The starting design, a 91-residue minibinder, lay against the N-terminal strand of its target, a protein containing a thioesterase superfamily domain. All structures here were predicted, and every judgement of binding was computed from their interfaces rather than measured.

Target sequence: MTYSFNTDKSISIRDETEFQRFIGYELELFPEEGTAICALNIDAKYANRSGVVHGAIVTMLLDNACGASCSASVDPTGKQPFVTLSLTVNFVAPAICKRLVAKGKVVGGGKSTLFAEAELFDEKNQLIATATGPFKRAPQREARLDDV

Starting binder sequence: HIPTDAEKIALGQANAQEILQTAIDFLEAREDARVRTLSLEPLQLGPDVVRYRARLRLELRNGDAYLLQADITATATSSTATVTLIRKLPR

This is the structural model for those sequences.
Amino acid sequence: MTYSFNTDKSISIRDETEFQRFIGYELELFPEEGTAICALNIDAKYANRSGVVHGAIVTMLLDNACGASCSASVDPTGKQPFVTLSLTVNFVAPAICKRLVAKGKVVGGGKSTLFAEAELFDEKNQLIATATGPFKRAPQREARLDDV
Amino acid sequence: HIPTDAEKIALGQANAQEILQTAIDFLEAREDARVRTLSLEPLQLGPDVVRYRARLRLELRNGDAYLLQADITATATSSTATVTLIRKLPR
């Protein structure tokens, strides 16, 4: 796992879970804003036979940005887990690119359920996809560090 | 007032200390842990940048402990700390 801390109080998280290490995405949390970024450098393993990034990868980046923004909005450490109740994804353009960046934010909700939105951009700042959906607060669990 | 080289170094050192403490406080809160600084090594002390390497011991409530490394870069006006898990420590 790798955490980076900056003067602007953003927190970067890499290689924290086995899934994150396997896929290779990075998270950036902005707790003061209640927003998050999920980013992935693209290579051939994410693409279909036509060289387009799989819709499942696109959806996963948007979902992670939404869930991380929910967590950051209520917990400065970003530890509060949220589970996706549903996610509506609009695929705006084909993802033929070297990098994808999902930007998530909370747009409403209450104690137990938050509504989040995310937008996915390529390295040329072209809009690739959007997502929206409700996220439910889940019980916190102790973090595991035994994946070194 | 235009800061001297010595004043820039001192500001960078203060900013490095601050961001290291921020990282420690975050790790303690997020992991429900105690973090102790084992060492803090200056790698570069200049007016344009200071750099440190710290070794940290993170101990969980269950008694498991981990060695972490913090790489710190700071200037008079900015700072960054990057913390990496190195290995689990024997009990």

The binder's fourth strand paired with the target backbone from Met1 to Thr7, while its first helix covered target Tyr3 and Phe5 and reached the loop around Thr77. Side chains from the binder's sheet also met target Leu145, near the C-terminus. This was the initial working design.

## Variant 1: positions 19 and 82

Ile19→Leu altered a helix residue resting on target Phe5 and Asn6, and Thr82→Tyr replaced a strand residue hydrogen-bonded to target Ser4. Predicted binding was far weaker. No reliable pose emerged, so altered branching and added bulk both remained possible causes.

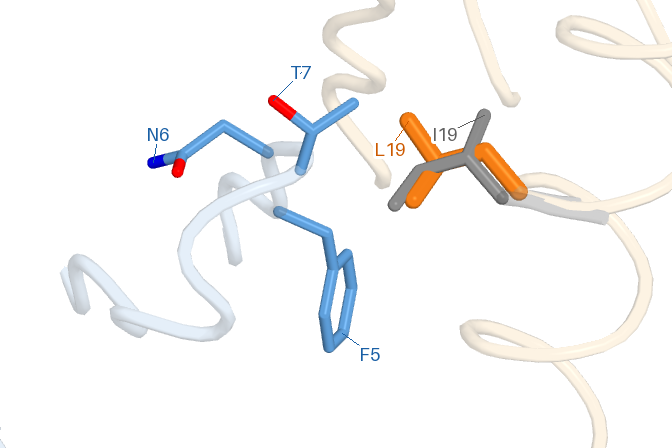
Ile19→Leu is shown beside target Phe5, Asn6 and Thr7, with the old side chain gray, the new one orange and target residues blue. In every panel, a dashed line is a polar contact in that particular model; the text goes by what most predictions agree on, which may be fewer bonds.

## Variant 2: positions 19, 26 and 85

Ile19→Val was combined with Phe26→Asp and Leu85→Phe. On the helix, Ile19 had touched target Phe5 and Asn6, and Phe26 target Tyr3, Phe5, Ile11 and Thr77; strand residue Leu85 had met target Met1, Leu145 and Val148. The variant ranked far worse and could not be placed with confidence. A carboxylate in a largely nonpolar site was a plausible, unisolated cause.

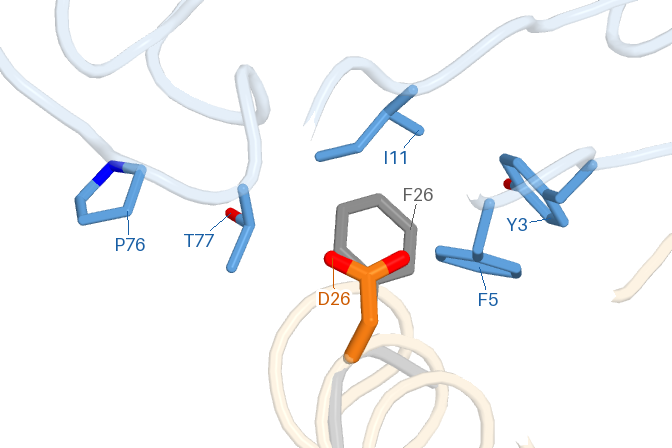
Phe26→Asp is overlaid on the earlier pose, near target Tyr3, Phe5, Ile11 and Thr77.

## Variant 3: positions 30, 66 and 85

Arg30→Val replaced a helix residue that formed a salt bridge with target Glu16 and hydrogen bonds to Tyr3 and the Thr77 loop. Tyr66→Met and Leu85→Met changed sheet residues touching target Leu145. A large predicted loss followed, with no dependable pose. Valine cannot reproduce arginine's polar contacts, although either methionine may have contributed.

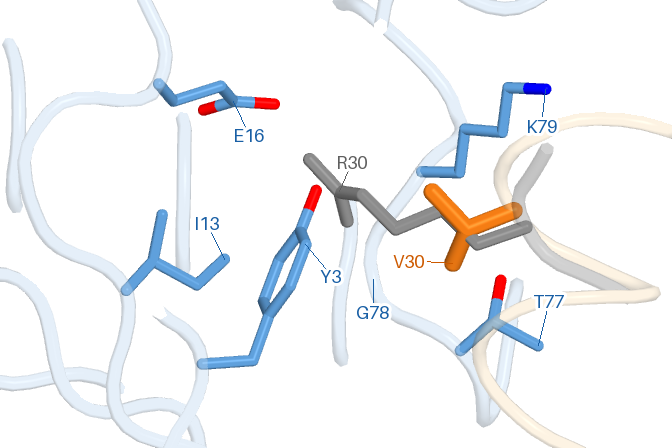
Arg30→Val appears with target Tyr3, Glu16 and Thr77 to Lys79.

## Variant 4: positions 27, 80 and 83

Leu27→Phe, Thr80→Ile and Val83→Ile changed side chains contacting target Tyr3, Asn6 and Phe5, respectively. The ranking hardly moved, and the edits were not kept. Phe27 reached target Phe5 as well as Tyr3, Ile80 traded a hydrogen bond for packing, and Ile83 preserved the strand pairing. These nonpolar replacements seemed tolerated together.

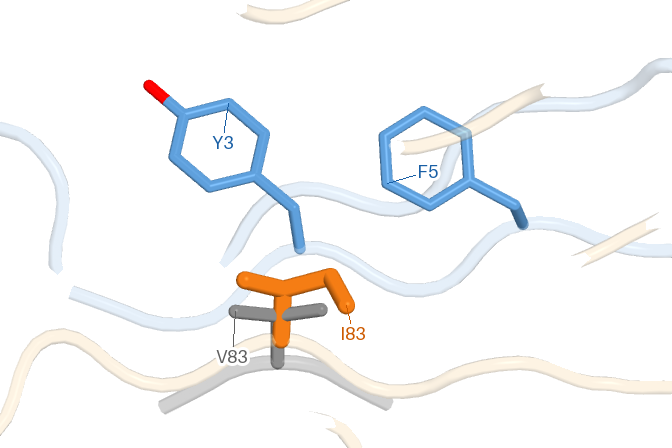
Val83→Ile is drawn with target Tyr3 and Phe5.

## Variant 5: position 27

Leu27→Lys changed a helix residue lying against target Tyr3. This was a far poorer predicted binder, with no trustworthy pose. Holding a charge beside the aromatic ring probably cost both hydration and nonpolar packing.

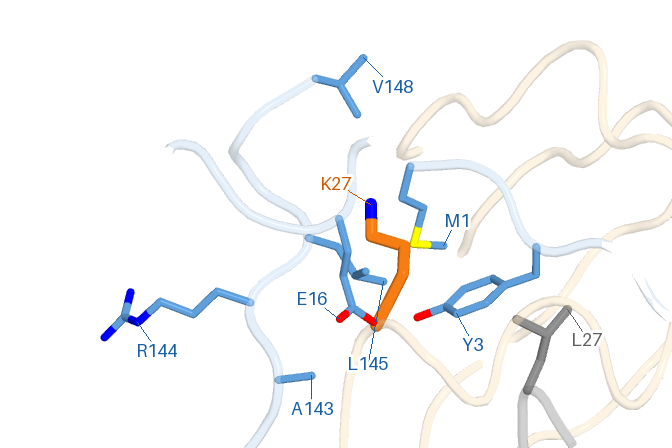
Leu27→Lys is superimposed on the earlier pose, with target Met1, Tyr3, Glu16 and Leu145.

## Variant 6: position 31

Glu31→Asp shortened a helix residue that hydrogen-bonded to target Tyr3 and lay near the similarly charged target Glu16. Predicted binding was much weaker, and the placement uncertain. Aspartate may have kept an unfavorable charge while losing the reach for that bond.

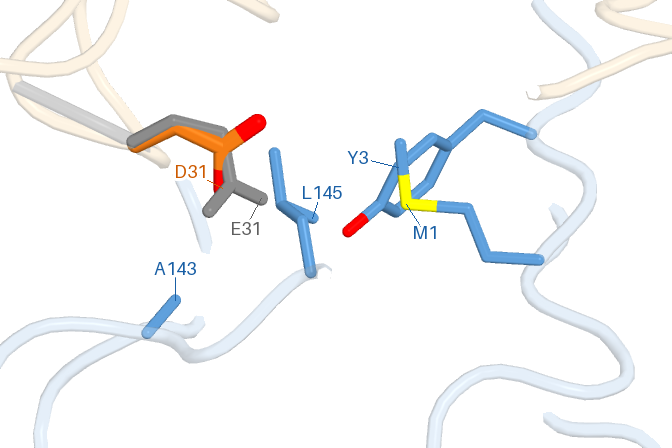
Glu31→Asp is laid onto the earlier pose, beside target Met1, Tyr3, Ala143 and Leu145.

## Variant 7: position 60

Leu60→Arg replaced a second-strand residue that only grazed target Leu145. The variant ranked better and became the working design. Arg60 formed a salt bridge with target Glu142, hydrogen-bonded to the Ala143 backbone and lay against Arg144 and Leu145. Its length and positive tip probably let it engage a segment that leucine had scarcely reached.

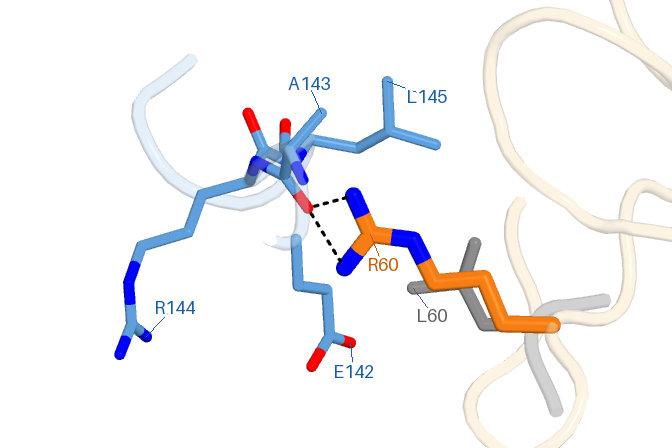
Leu60→Arg is shown with target Glu142 to Leu145.

## Variant 8: position 79

Ser79→Ala removed a fourth-strand hydroxyl bonded to target Thr7. Predicted binding was essentially unchanged, and serine stayed. The backbone bonds to target Thr7 survived, suggesting that the hydroxyl added little.

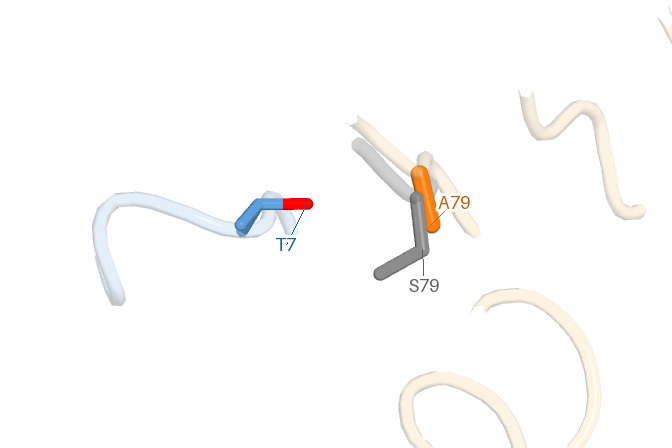
Ser79→Ala appears beside target Thr7.

## Variant 9: positions 31, 80 and 87

Glu31→Phe and Thr80→Arg replaced hydrogen-bond partners of target Tyr3 and Asn6, respectively, while Arg87→Ser changed a strand residue without persistent contact. The result was a predicted gain, and all three edits entered the working design.

Phe31 nestled against target Met1, Tyr3, Ala143 and Leu145, Arg80 hydrogen-bonded to target Ser4 and Asn6, and Ser87 remained unengaged. Binder Arg30 lost its bond to target Tyr3, and binder Leu58 loosened from target Leu145. Exchanging an acid near target Glu16 for nonpolar packing plausibly helped, but no edit was tested alone.

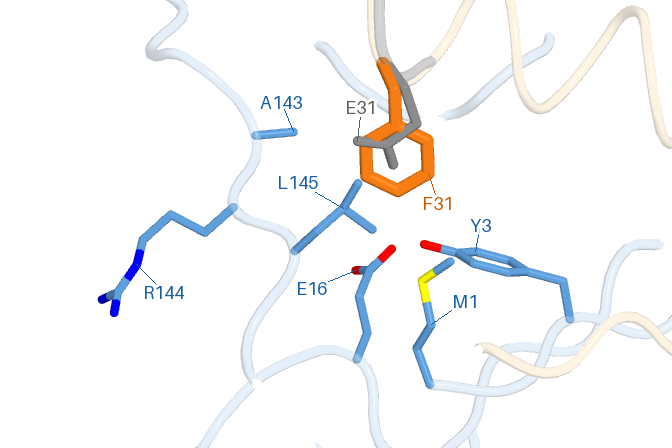
Glu31→Phe is drawn among target Met1, Tyr3, Glu16, Ala143 and Leu145.

## Variant 10: position 15

Asn15→Arg altered a helix position with no lasting target contact. The variant ranked about the same and was set aside. Arginine likewise found no partner, probably being too far from the interface.

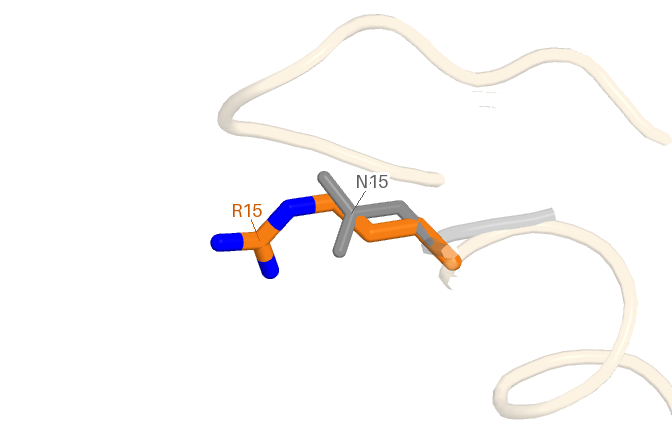
Asn15→Arg is shown with no target residue near enough to draw.

## Variant 11: positions 26 and 30

Phe26→Tyr added a hydroxyl to the ring contacting target Tyr3, Phe5, Ile11 and Thr77, and Arg30→Lys changed the partner of target Glu16 and Thr77. The predicted loss was large, leaving no credible pose. The hydroxyl may have fitted poorly, or lysine may have lacked arginine's hydrogen-bonding geometry despite sharing its charge.

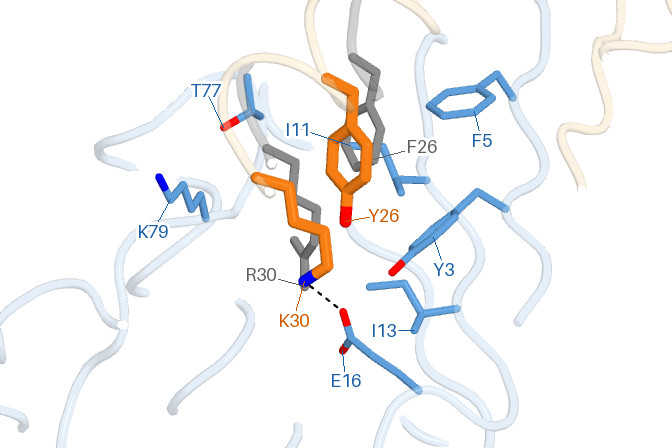
Phe26→Tyr and Arg30→Lys appear with target Tyr3, Phe5, Ile11, Glu16 and Thr77.

## Variant 12: positions 22, 26 and 82

Thr22→Val changed a helix residue without stable contact, Phe26→Asp removed the ring against target Tyr3 and Phe5, and Thr82→Ile removed the hydroxyl bonded to target Ser4. The variant ranked far worse, its position unresolved. Both variants carrying Asp26 had thus fared badly, implicating that edit without isolating it.

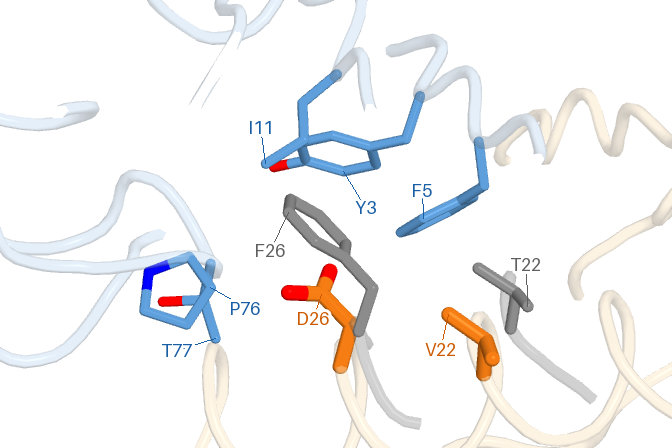
Phe26→Asp and Thr22→Val are shown with target Tyr3, Phe5, Ile11 and Thr77.

## Variant 13: positions 23 and 81

Ala23→Tyr enlarged a helix residue touching target Phe5, and Ala81→Gly altered the strand residue paired with that phenylalanine's backbone. The pair gave a much poorer predicted binder without a convincing pose. Tyrosine could have crowded the interface, and glycine could have loosened the strand.

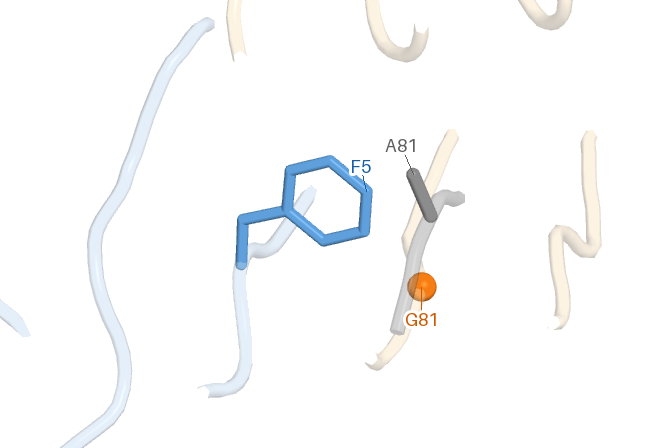
Ala81→Gly is drawn beside target Phe5.

## Variant 14: positions 83 and 84

Val83→His changed a residue paired with the backbone of target Tyr3, and Thr84→Asn one that brushed target Met1 and Thr2. Predicted binding was far weaker, and no secure placement was found. Losing adjacent β-branched residues, which favor extended strands, may have undermined the pairing.

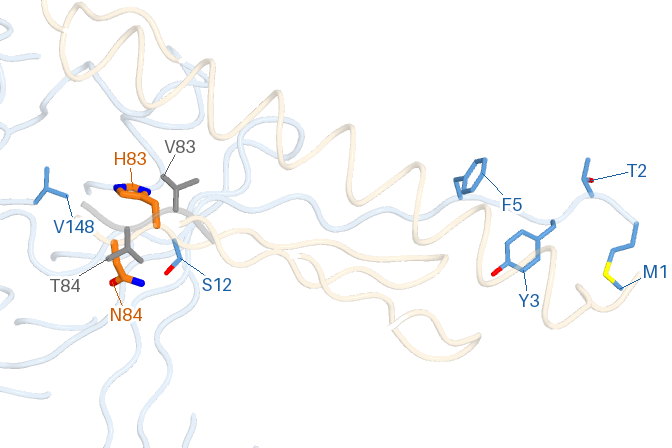
Val83→His and Thr84→Asn appear near target Met1, Thr2, Tyr3 and Phe5.

## Variant 15: position 31

Phe31→Ile replaced the ring lying against target Met1, Tyr3, Ala143 and Leu145. There was no appreciable predicted change, so phenylalanine remained. Ile31 still touched target Met1 and Leu145, suggesting that nonpolar bulk sufficed without aromaticity.

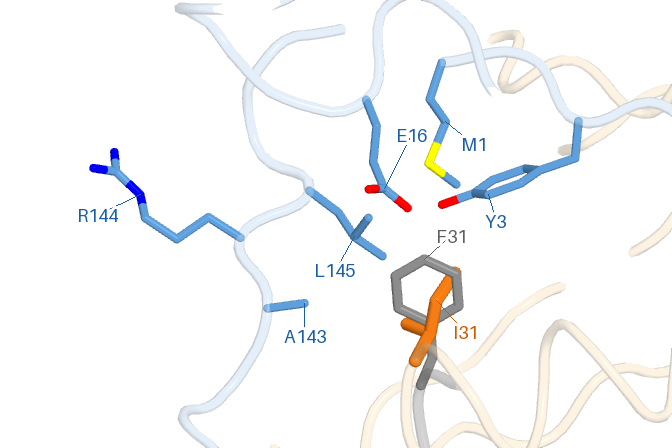
Phe31→Ile is shown among target Met1, Tyr3, Ala143 and Leu145.

## Variant 16: positions 27 and 81

Leu27→Lys and Ala81→Gly changed residues contacting target Tyr3 and the Phe5 backbone, respectively. The variant ranked much worse and yielded no reliable complex. Lys27 alone had been damaging earlier and could explain this result, leaving glycine's effect unknown.

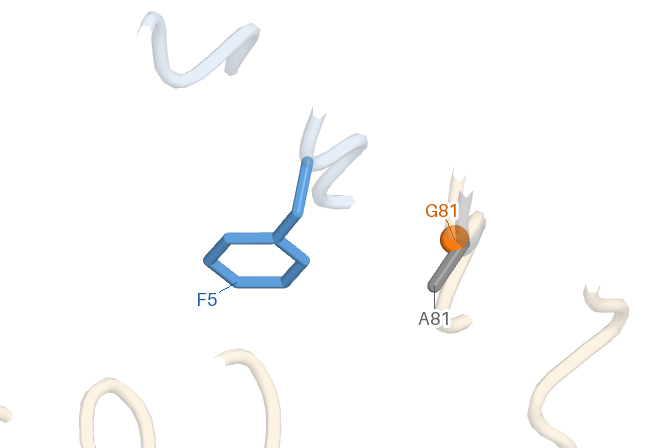
Ala81→Gly is overlaid on the earlier pose beside target Phe5.

## Variant 17: positions 58 and 86

Leu58→Phe, on the second strand, and Ile86→Lys, on the fourth, replaced residues in marginal contact with target Leu145 and Val148, respectively. Predicted binding was stronger, and both edits were kept. Phe58 packed against target Leu145, while Lys86 only skimmed target Val148 and binder Arg30 lost its packing with target Tyr3. The larger ring offered a likely explanation, though lysine's contribution was not separated.

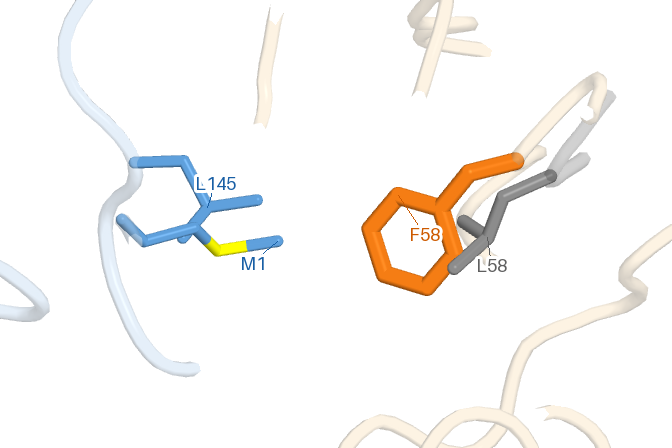
Leu58→Phe is drawn with target Met1 and Leu145.

## The resulting interface

Variant 17 was the best design overall and ranked far better than the start. It carried Glu31→Phe, Leu58→Phe, Leu60→Arg, Thr80→Arg, Ile86→Lys and Arg87→Ser.

Final binder sequence: HIPTDAEKIALGQANAQEILQTAIDFLEARFDARVRTLSLEPLQLGPDVVRYRARLRFERRNGDAYLLQADITATATSSRATVTLKSKLPR

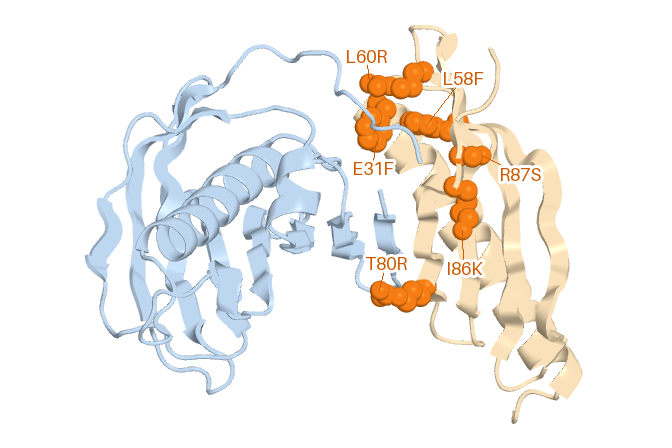
The final complex is shown with the target pale blue, the binder pale orange and side chains differing from the start as orange spheres.

The predictions favored a binder whose positions 79, 81, 83 and 85 paired with the target's N-terminal backbone, while nonpolar Ile19, Ala23, Phe26 and Leu27 covered target Tyr3 and Phe5. Binder Arg30 linked target Glu16 to the Thr77 loop. Toward target Leu145, they favored a bulky nonpolar residue at binder position 31, probably phenylalanine at 58, and arginine at 60. That arginine was the only gain traced to a single edit; it kept its bond to the target Ala143 backbone in the final model, though not its salt bridge.

The predictions most directly disfavored lysine at binder position 27 and aspartate at 31. Combined edits also argued, less conclusively, against replacing binder Phe26 or Arg30 even conservatively, enlarging Ala23, or placing poorer strand formers along the pairing edge.